The target was the ribonuclease P protein component, with the sequence: MRQPESSRTARSKRAFSNSYFTLYAGFPSTKKQELKLAFGARTGTAVVRNKAKRLAREAFRLNRHQLPVGIEIVIAAKKGIGALSRRKLRGQILDLFEYACKLSPPSFSEAVRPGDTSERC

The starting design was a 69-residue minibinder, with the sequence: MKKFSNLSIEEIERRLKKEDPDILEEFIELFKIGASNWVYEMILAEAKNEISEEAYELLVEYYEKFIKQ

Computed backbone of the complex, before any changes:
Amino acid sequence: MRQPESSRTARSKRAFSNSYFTLYAGFPSTKKQELKLAFGARTGTAVVRNKAKRLAREAFRLNRHQLPVGIEIVIAAKKGIGALSRRKLRGQILDLFEYACKLSPPSFSEAVRPGDTSERC
Amino acid sequence: MKKFSNLSIEEIERRLKKEDPDILEEFIELFKIGASNWVYEMILAEAKNEISEEAYELLVEYYEKFIKQ
């Protein structure tokens, strides 16, 4: 299906799901960390989605020093995030970053120098 | 494999909305935020065994014709 031609090695791409979100992580040969959020209207009201986005951006900011250099993170929401209290919603989001902080970039951290001064995870 | 290659974007979206509106919305949102090809390809790989064969084939055509760079 997708594996042979356009897929990257398993080392360079990772996915993690919990009950309410899926995190996709990649290392697309860039030196900067990026966060992108795909929270569609079917996942919750605009108020709920904006709250989730703020929490995700906060978690990203607080974990930048622990996240691998060059990581691109994309988080997609599942249905039902509106049923969660703020505390539970925050916990679901933080779990994604706990996973992401444990990833290692593919073996270019030695060969690719500038902009990777904050590697912690 | 390529059974939907003659459909317009509108017809593919219409059928996908009927078959799996949540995955269609996810792709639309990923497109709005400028997600890279590798993201869609990971989702397609996960979806193959999770959604109907028709939805999967429509989604592959949607990606390859209108999203993929």
């Amino acid at each position: 299906m997708r594996q042979p031609e356009s897929s990257r090695t398993a080392r360079s791409k990772r996915a993690f799901s919990n009950s309410y979100f899926t995190l996709y992580a990649g290392f697309p040969s860039t030196k900067k960390q990026e966060l992108k959020l795909a929270f569609g209207a079917r996942t919750g009201t605009a108020v709920v989605r904006n709250k989730a986005k703020r929490l995700a951006r906060e978690a990203f900011r607080l974990n930048r020093h622990q996240l691998p250099v060059g990581i691109e993170i994309v988080i997609a929401a599942k249905k039902g995030i509106g049923a969660l209290s703020r505390r539970k919603l925050r916990g679901q989001i933080l779990d994604l970053f706990e996973y992401a902080c444990k990833l290692s970039p593919p073996s270019f951290s030695e060969a690719v120098r500038p902009g990777d001064t904050s590697e912690r995870c | 494999m390529k059974k939907f290659s003659n459909l317009s974007i509108e017809e593919i979206e219409r059928r996908l909305k009927k078959e799996d509106p949540d995955i269609l919305e996810e792709f639309i949102e990923l497109f709005k935020i400028g997600a890279s090809n590798w993201v869609y390809e990971m989702i397609l790989a996960e979806a193959k065994n999770e959604i109907s064969e028709e939805a999967y084939e429509l989604l592959v055509e949607y990606y390859e014709k209108f999203i993929k760079q």

All structures and binding outcomes described here were predicted by computer rather than measured. The site covered several target strands and the adjoining loop and helix residues. Binder helix 2 lay along target Lys36 to Arg42 and also reached Ala76 and Lys79. A short loop led to binder helix 3, which placed Trp38, Val39, Met42 and Ile43 around target Tyr24. Each variant was made from, and compared with, the best design so far, termed the template.

A35E/W38F altered binder Ala35, which grazed target Lys36, and binder Trp38, which rested against target Lys13, Tyr24, Ala25, Gly26 and Glu72. The pair was predicted to be strongly deleterious and was discarded. No reliable complex was obtained. The smaller ring may have covered too little surface, or glutamate may have disturbed the loop.

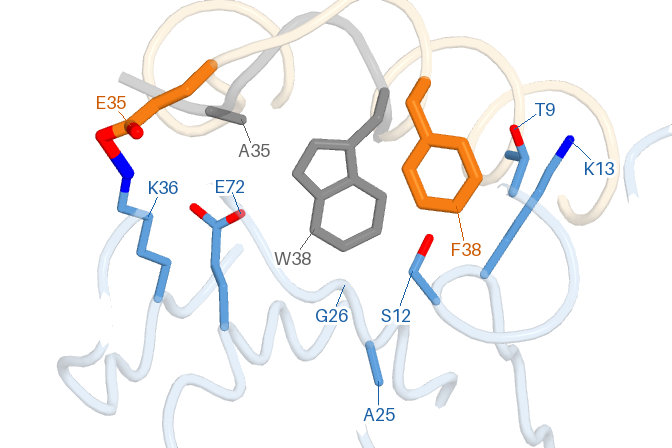
A35E/W38F, with old side chains in gray, new ones in orange and target residues, including Lys13, Lys36 and Glu72, in blue. These views use one predicted model apiece and draw its polar contacts as dashes; the text counts only contacts that most of the models share.

A45E replaced a helix 3 alanine that had no persistent target contact. It was predicted to be neutral, and the template was kept. The glutamate also stayed off the target, which probably explains the tolerance.

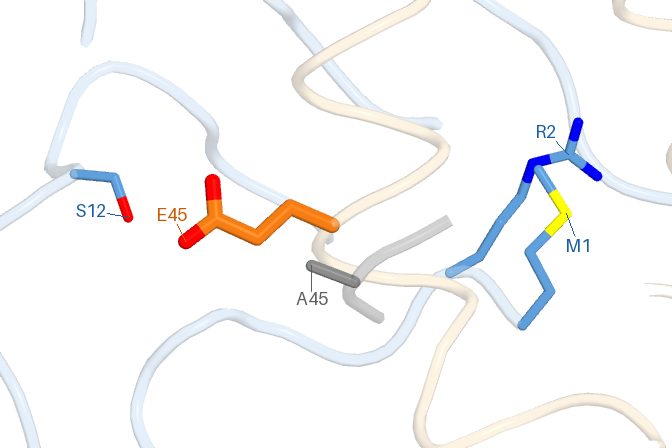
A45E, shown with target Met1, Arg2 and Ser12.

E29Q/I43F changed binder Glu29, which lay against target Ala38, Phe39 and Gly40, and binder Ile43, which touched target Tyr24. Computed binding was essentially unchanged, and neither substitution was retained. Both new residues kept the same partners, while binder Glu46 reached target Ala15 and binder Leu30 left target Ala38. Unless the effects cancelled, the charge at position 29 appeared dispensable.

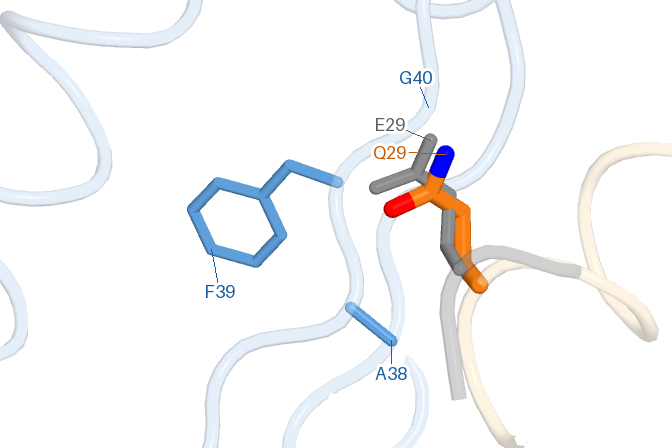
E29Q, shown with target Ala38, Phe39 and Gly40.

In G34E/E41R, the original binder Gly34 made a backbone hydrogen bond to target Lys36, whereas binder Glu41 had no steady partner. Computed binding went down, so the template stood. The hydrogen bond survived and Arg41 stayed clear of the target, but binder Met42 lost target Ala15. The loop may favor backbone angles that glycine adopts most easily, although the substitutions were not separated.

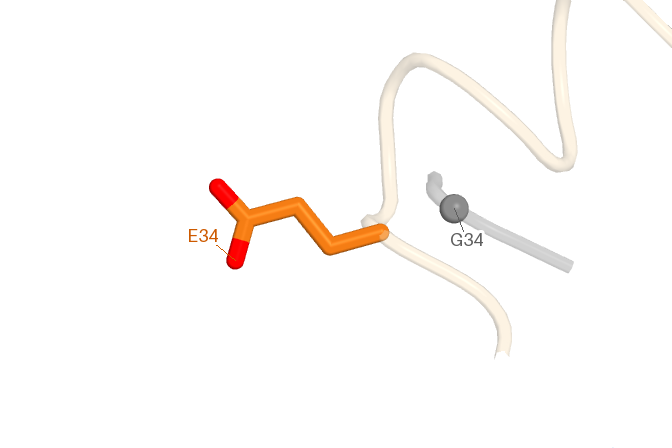
G34E, with no target residue near enough to be drawn.

A35K/L44S replaced binder Ala35, at the edge of target Lys36, and binder Leu44, outside the interface. This variant was predicted to impair binding severely and was dropped. It could not be placed reliably on the target. Serine may have weakened the binder's hydrophobic core, or the loop may tolerate neither charge at position 35.

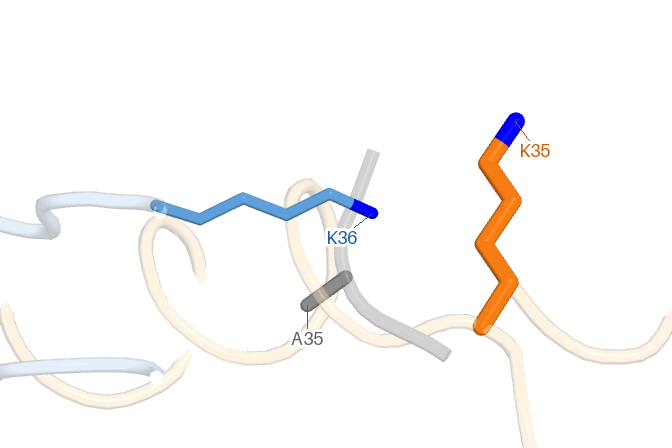
A35K, overlaid on the template's pose, with target Lys36.

D22N/L30R changed binder Asp22, which formed salt bridges with target Arg42 and Lys79, and binder Leu30, which contacted target Ala38. Computed binding fell sharply, and the pair was rejected. No credible binding arrangement emerged. Removing an acid and adding arginine plausibly suited this basic site poorly, and arginine also put a charge at a nonpolar contact.

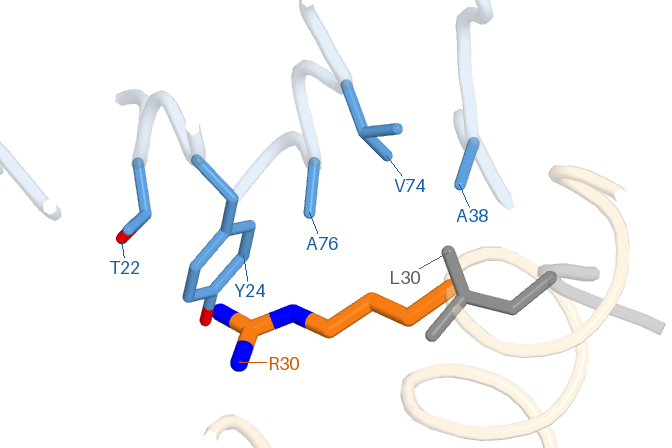
L30R, overlaid on the template's pose, with target Thr22, Tyr24, Ala38, Val74 and Ala76.

E25D shortened binder Glu25, which lay against target Gly40, Ala41 and Arg42 and hydrogen-bonded to the backbone of Ala41 and Arg42. The substitution was predicted to be beneficial and entered the template. Asp25 kept the hydrogen bonds and the packing against target Gly40 and Arg42, though not against Ala41. With one methylene fewer, it may have presented its carboxylate to the backbone amides with less strain or less loss of flexibility.

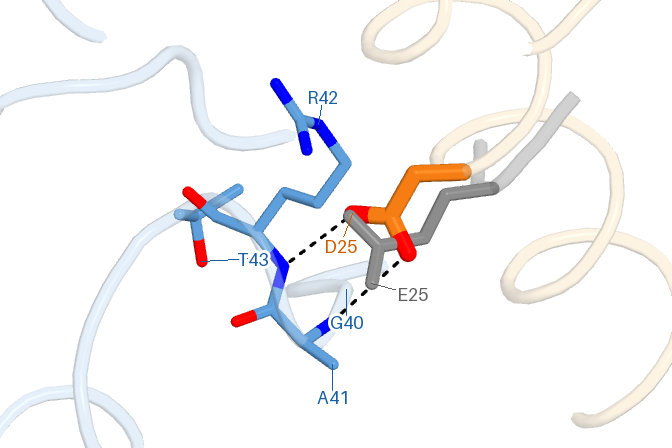
E25D, shown with target Gly40, Ala41, Arg42 and Thr43.

E29M placed methionine where binder Glu29 met target Ala38, Phe39 and Gly40. A large loss of binding was predicted, and the template was unchanged. Met29 touched only target Gly40. Binder Asp25 gained a salt bridge to target Arg42 but left Gly40, and binder Pro21 and Asp22 lost their packing against target Arg42 and Lys79, respectively. Since similarly sized glutamine had been tolerated, a side chain both long and nonpolar may have fitted this backbone-rich surface poorly and shifted helix 2.

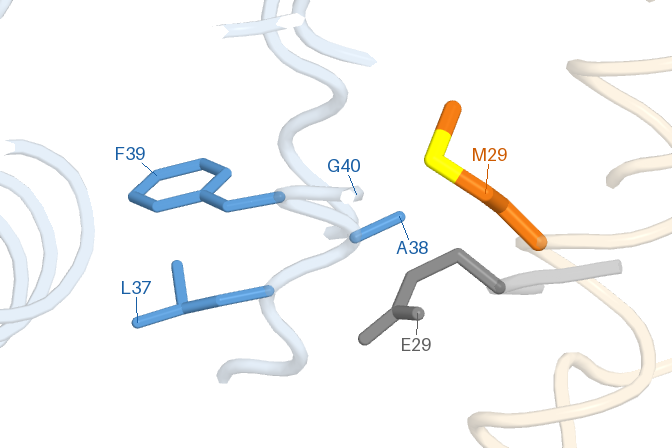
E29M, shown with target Leu37, Ala38, Phe39 and Gly40.

P21Q replaced the binder proline that leaned on target Arg42. It was predicted to be highly deleterious and was not kept. Gln21 made no lasting contact, binder Asp22 lost its packing against target Lys79, and binder Asp25 lost both target Gly40 and its hydrogen bond to Ala41. The rigid proline probably helped position the start of helix 2 and its acidic residues.

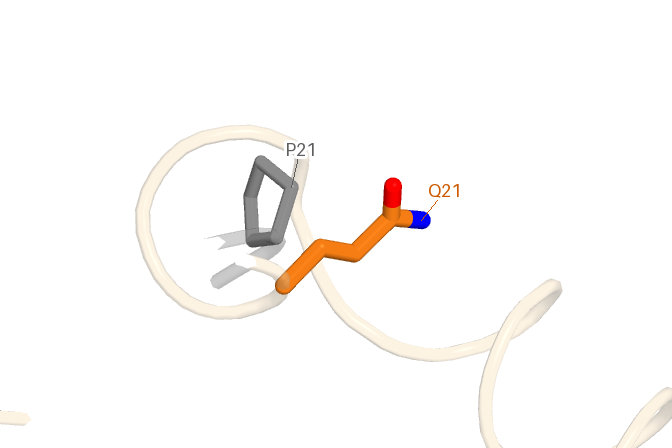
P21Q, with the template overlaid on the new pose and no target residue near enough to be drawn.

D25W/M42E altered binder Asp25, hydrogen-bonded to the target backbone at Ala41 and Arg42, and binder Met42, which spanned target Lys13, Arg14, Ala15 and Tyr24. Computed binding dropped steeply, and the variant was set aside. Trp25 touched only target Arg42, without the hydrogen bonds, and Glu42 only target Tyr24. Binder Ser36 gained a hydrogen bond to target Glu72, but packing loosened at binder Pro21, Asp22 and Glu29. Loss of either the polar anchor or the methionine packing could have been responsible.

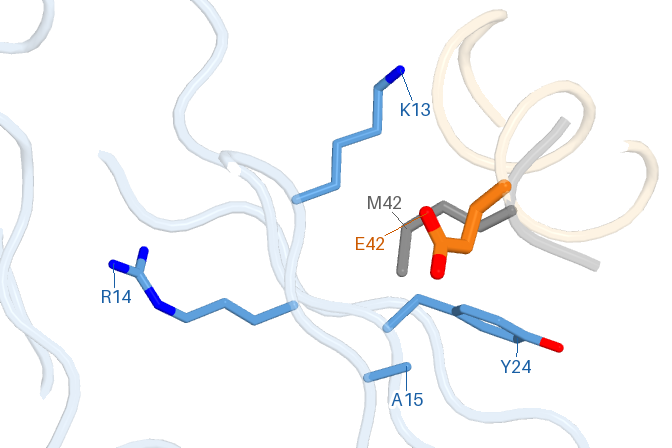
M42E, shown with target Lys13, Arg14, Ala15 and Tyr24.

D22Q/M42W neutralized binder Asp22, the partner of target Arg42 and Lys79, and enlarged binder Met42, which contacted target Lys13 to Ala15 and Tyr24. The pair was predicted to impair binding greatly and was discarded. Gln22 touched the same partners without salt bridges, and Trp42 reached only target Ala15 and Tyr24. Binder Asp25 also lost its hydrogen bond to target Arg42. Missing charge pairing and a rigid, bulky ring were both plausible causes.

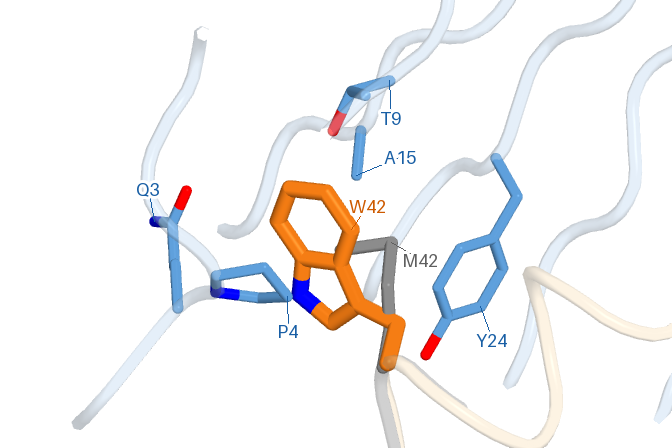
M42W, with the template overlaid on the new pose and target Gln3, Pro4, Thr9, Ala15 and Tyr24 drawn.

I33V/I43V trimmed binder Ile33, which contacted target Lys36, Leu37 and Ala38, and binder Ile43, beside target Tyr24. Computed binding went up, and this variant became the template. Val33 touched only target Ala38, while Val43 kept target Tyr24. The contacts did not explain the gain, although smaller side chains at either position may have let the helices settle more comfortably.

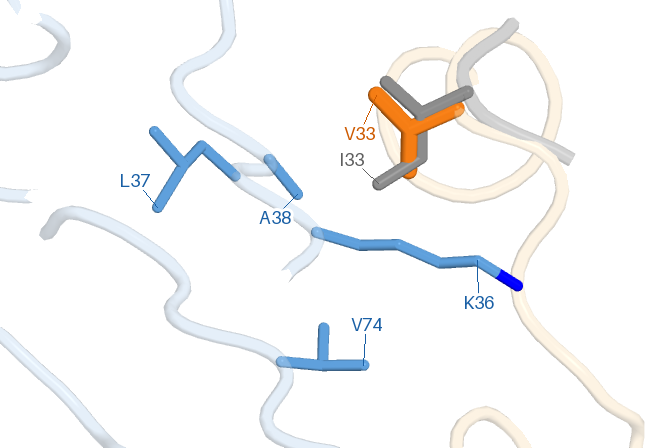
I33V, shown with target Lys36, Leu37, Ala38 and Val74.

E10K/N37A changed binder Glu10 in helix 1 and Asn37 in helix 3, neither in regular contact with the target. The variant was predicted to be deleterious and was not adopted. The new residues also lacked target partners, leaving the result unexplained by contacts. Added positive charge or a less stable start to helix 3 may have contributed.

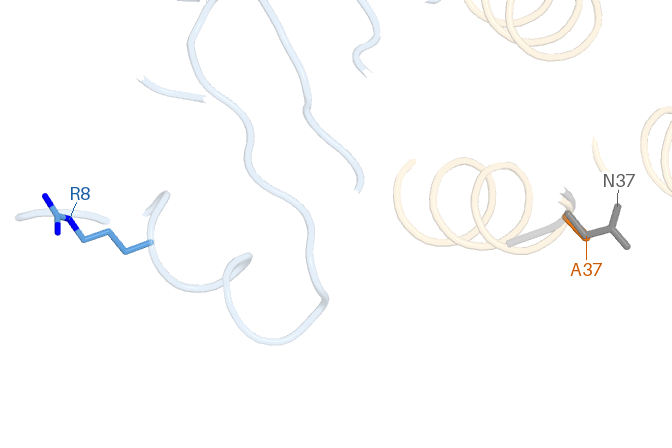
N37A, shown with target Arg8.

E29V/V33W/E41Q/Q69D replaced binder Glu29, against target Ala38 to Gly40, and binder Val33, against target Ala38, along with the noncontacting Glu41 and Gln69. Predicted binding was far weaker, so the template remained. No dependable complex was found. Tryptophan may have crowded the target strand, but its effect could not be separated from the others.

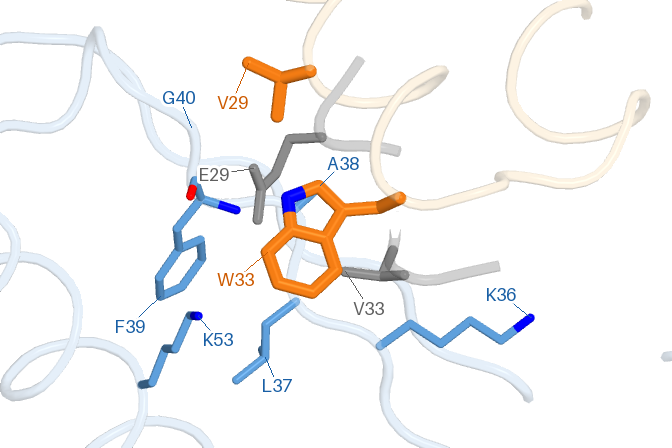
E29V/V33W, shown with target Lys36 to Gly40 and Lys53.

I9V/S36E altered binder Ile9, away from the interface, and binder Ser36, which brushed target Lys36 and Glu72. The pair was predicted to be neutral and was not carried forward. Binder Glu36 sat near the like-charged target Glu72, with any repulsion perhaps offset by solvent or by target Lys36.

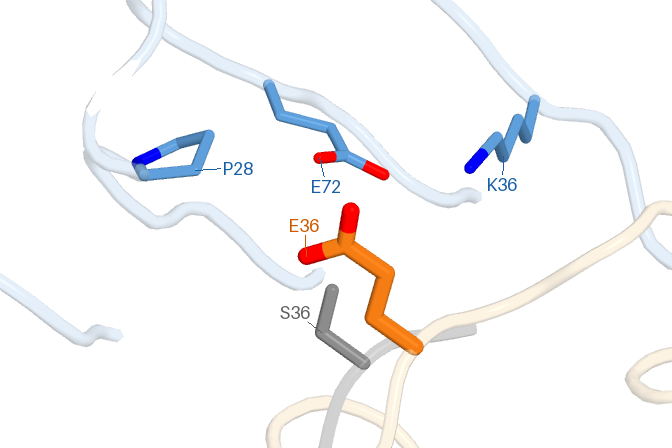
S36E, shown with target Pro28, Lys36 and Glu72.

E29Y/G34Y/A35W/E46V changed binder Glu29, against target Ala38 to Gly40; binder Gly34 and Ala35, beside target Lys36; and binder Glu46, lightly touching target Ala15, Ser17 and Tyr24. Computed binding went down markedly, and the variant was rejected. Its position on the target was unresolved. The aromatic side chains may have been too large for the close approach of helix 2 and the loop.

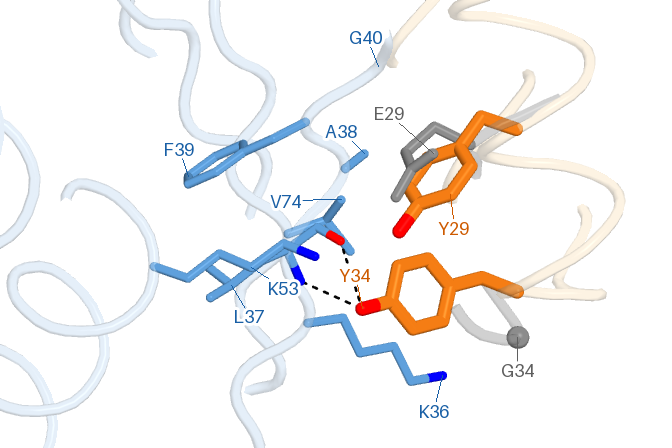
E29Y/G34Y, shown with target Lys36 to Gly40, Lys53 and Val74.

I9V/K17E/E29A/A47M replaced binder Glu29, on target Ala38, Phe39 and Gly40, together with binder Ile9, Lys17 and Ala47, which had no stable target contacts. The combination was predicted to improve binding and became the template. Ala29 touched only target Ala38, and binder Val39 regained contact with target Tyr24. A small, helix-favoring alanine may have eased the fit, but changes in the binder's charge or internal packing could also have contributed.

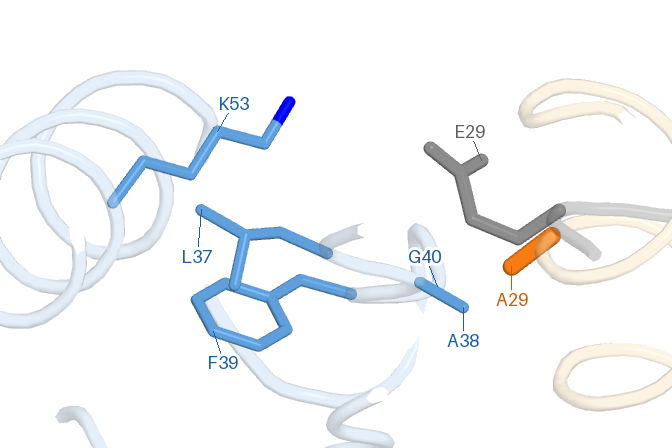
E29A, shown with target Leu37 to Gly40 and Lys53.

The best design overall carried I9V/K17E/E25D/E29A/I33V/I43V/A47M and had the sequence: MKKFSNLSVEEIERRLEKEDPDILDEFIALFKVGASNWVYEMVLAEMKNEISEEAYELLVEYYEKFIKQ

It was predicted to bind far better than the starting design. Its interface was modelled with confidence and included a hydrogen bond from binder Glu46 to target Tyr24.

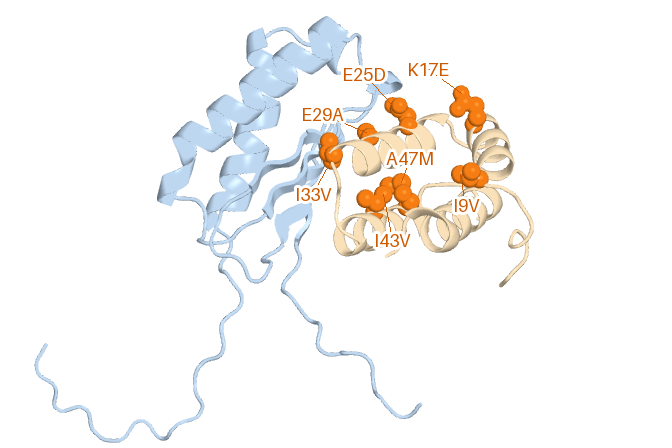
The final complex, with the target in pale blue, the binder in pale orange and side chains that differ from the start as orange spheres.

Overall, the predictions favored an acidic anchor at the start of binder helix 2: Pro21 against target Arg42, Asp22 paired with target Arg42 and Lys79, and aspartate rather than glutamate at position 25, bonded to the target backbone. Over target Ala38, they favored nonpolar residues of modest size, with binder Ala29 and Val33 flanking Leu30, followed by Gly34 at target Lys36. Around target Tyr24, they favored the hydrophobic face formed by binder Trp38, Val39, Met42 and Val43.

Single substitutions in the binder argued against glutamine at position 21 and methionine at 29. Less certainly, because the changes came in combination, the predictions also disfavored neutralizing Asp22, placing large aromatics at 25, 29 or 33 to 35, adding charge at 30, 34 or 35, and replacing Trp38 or Met42.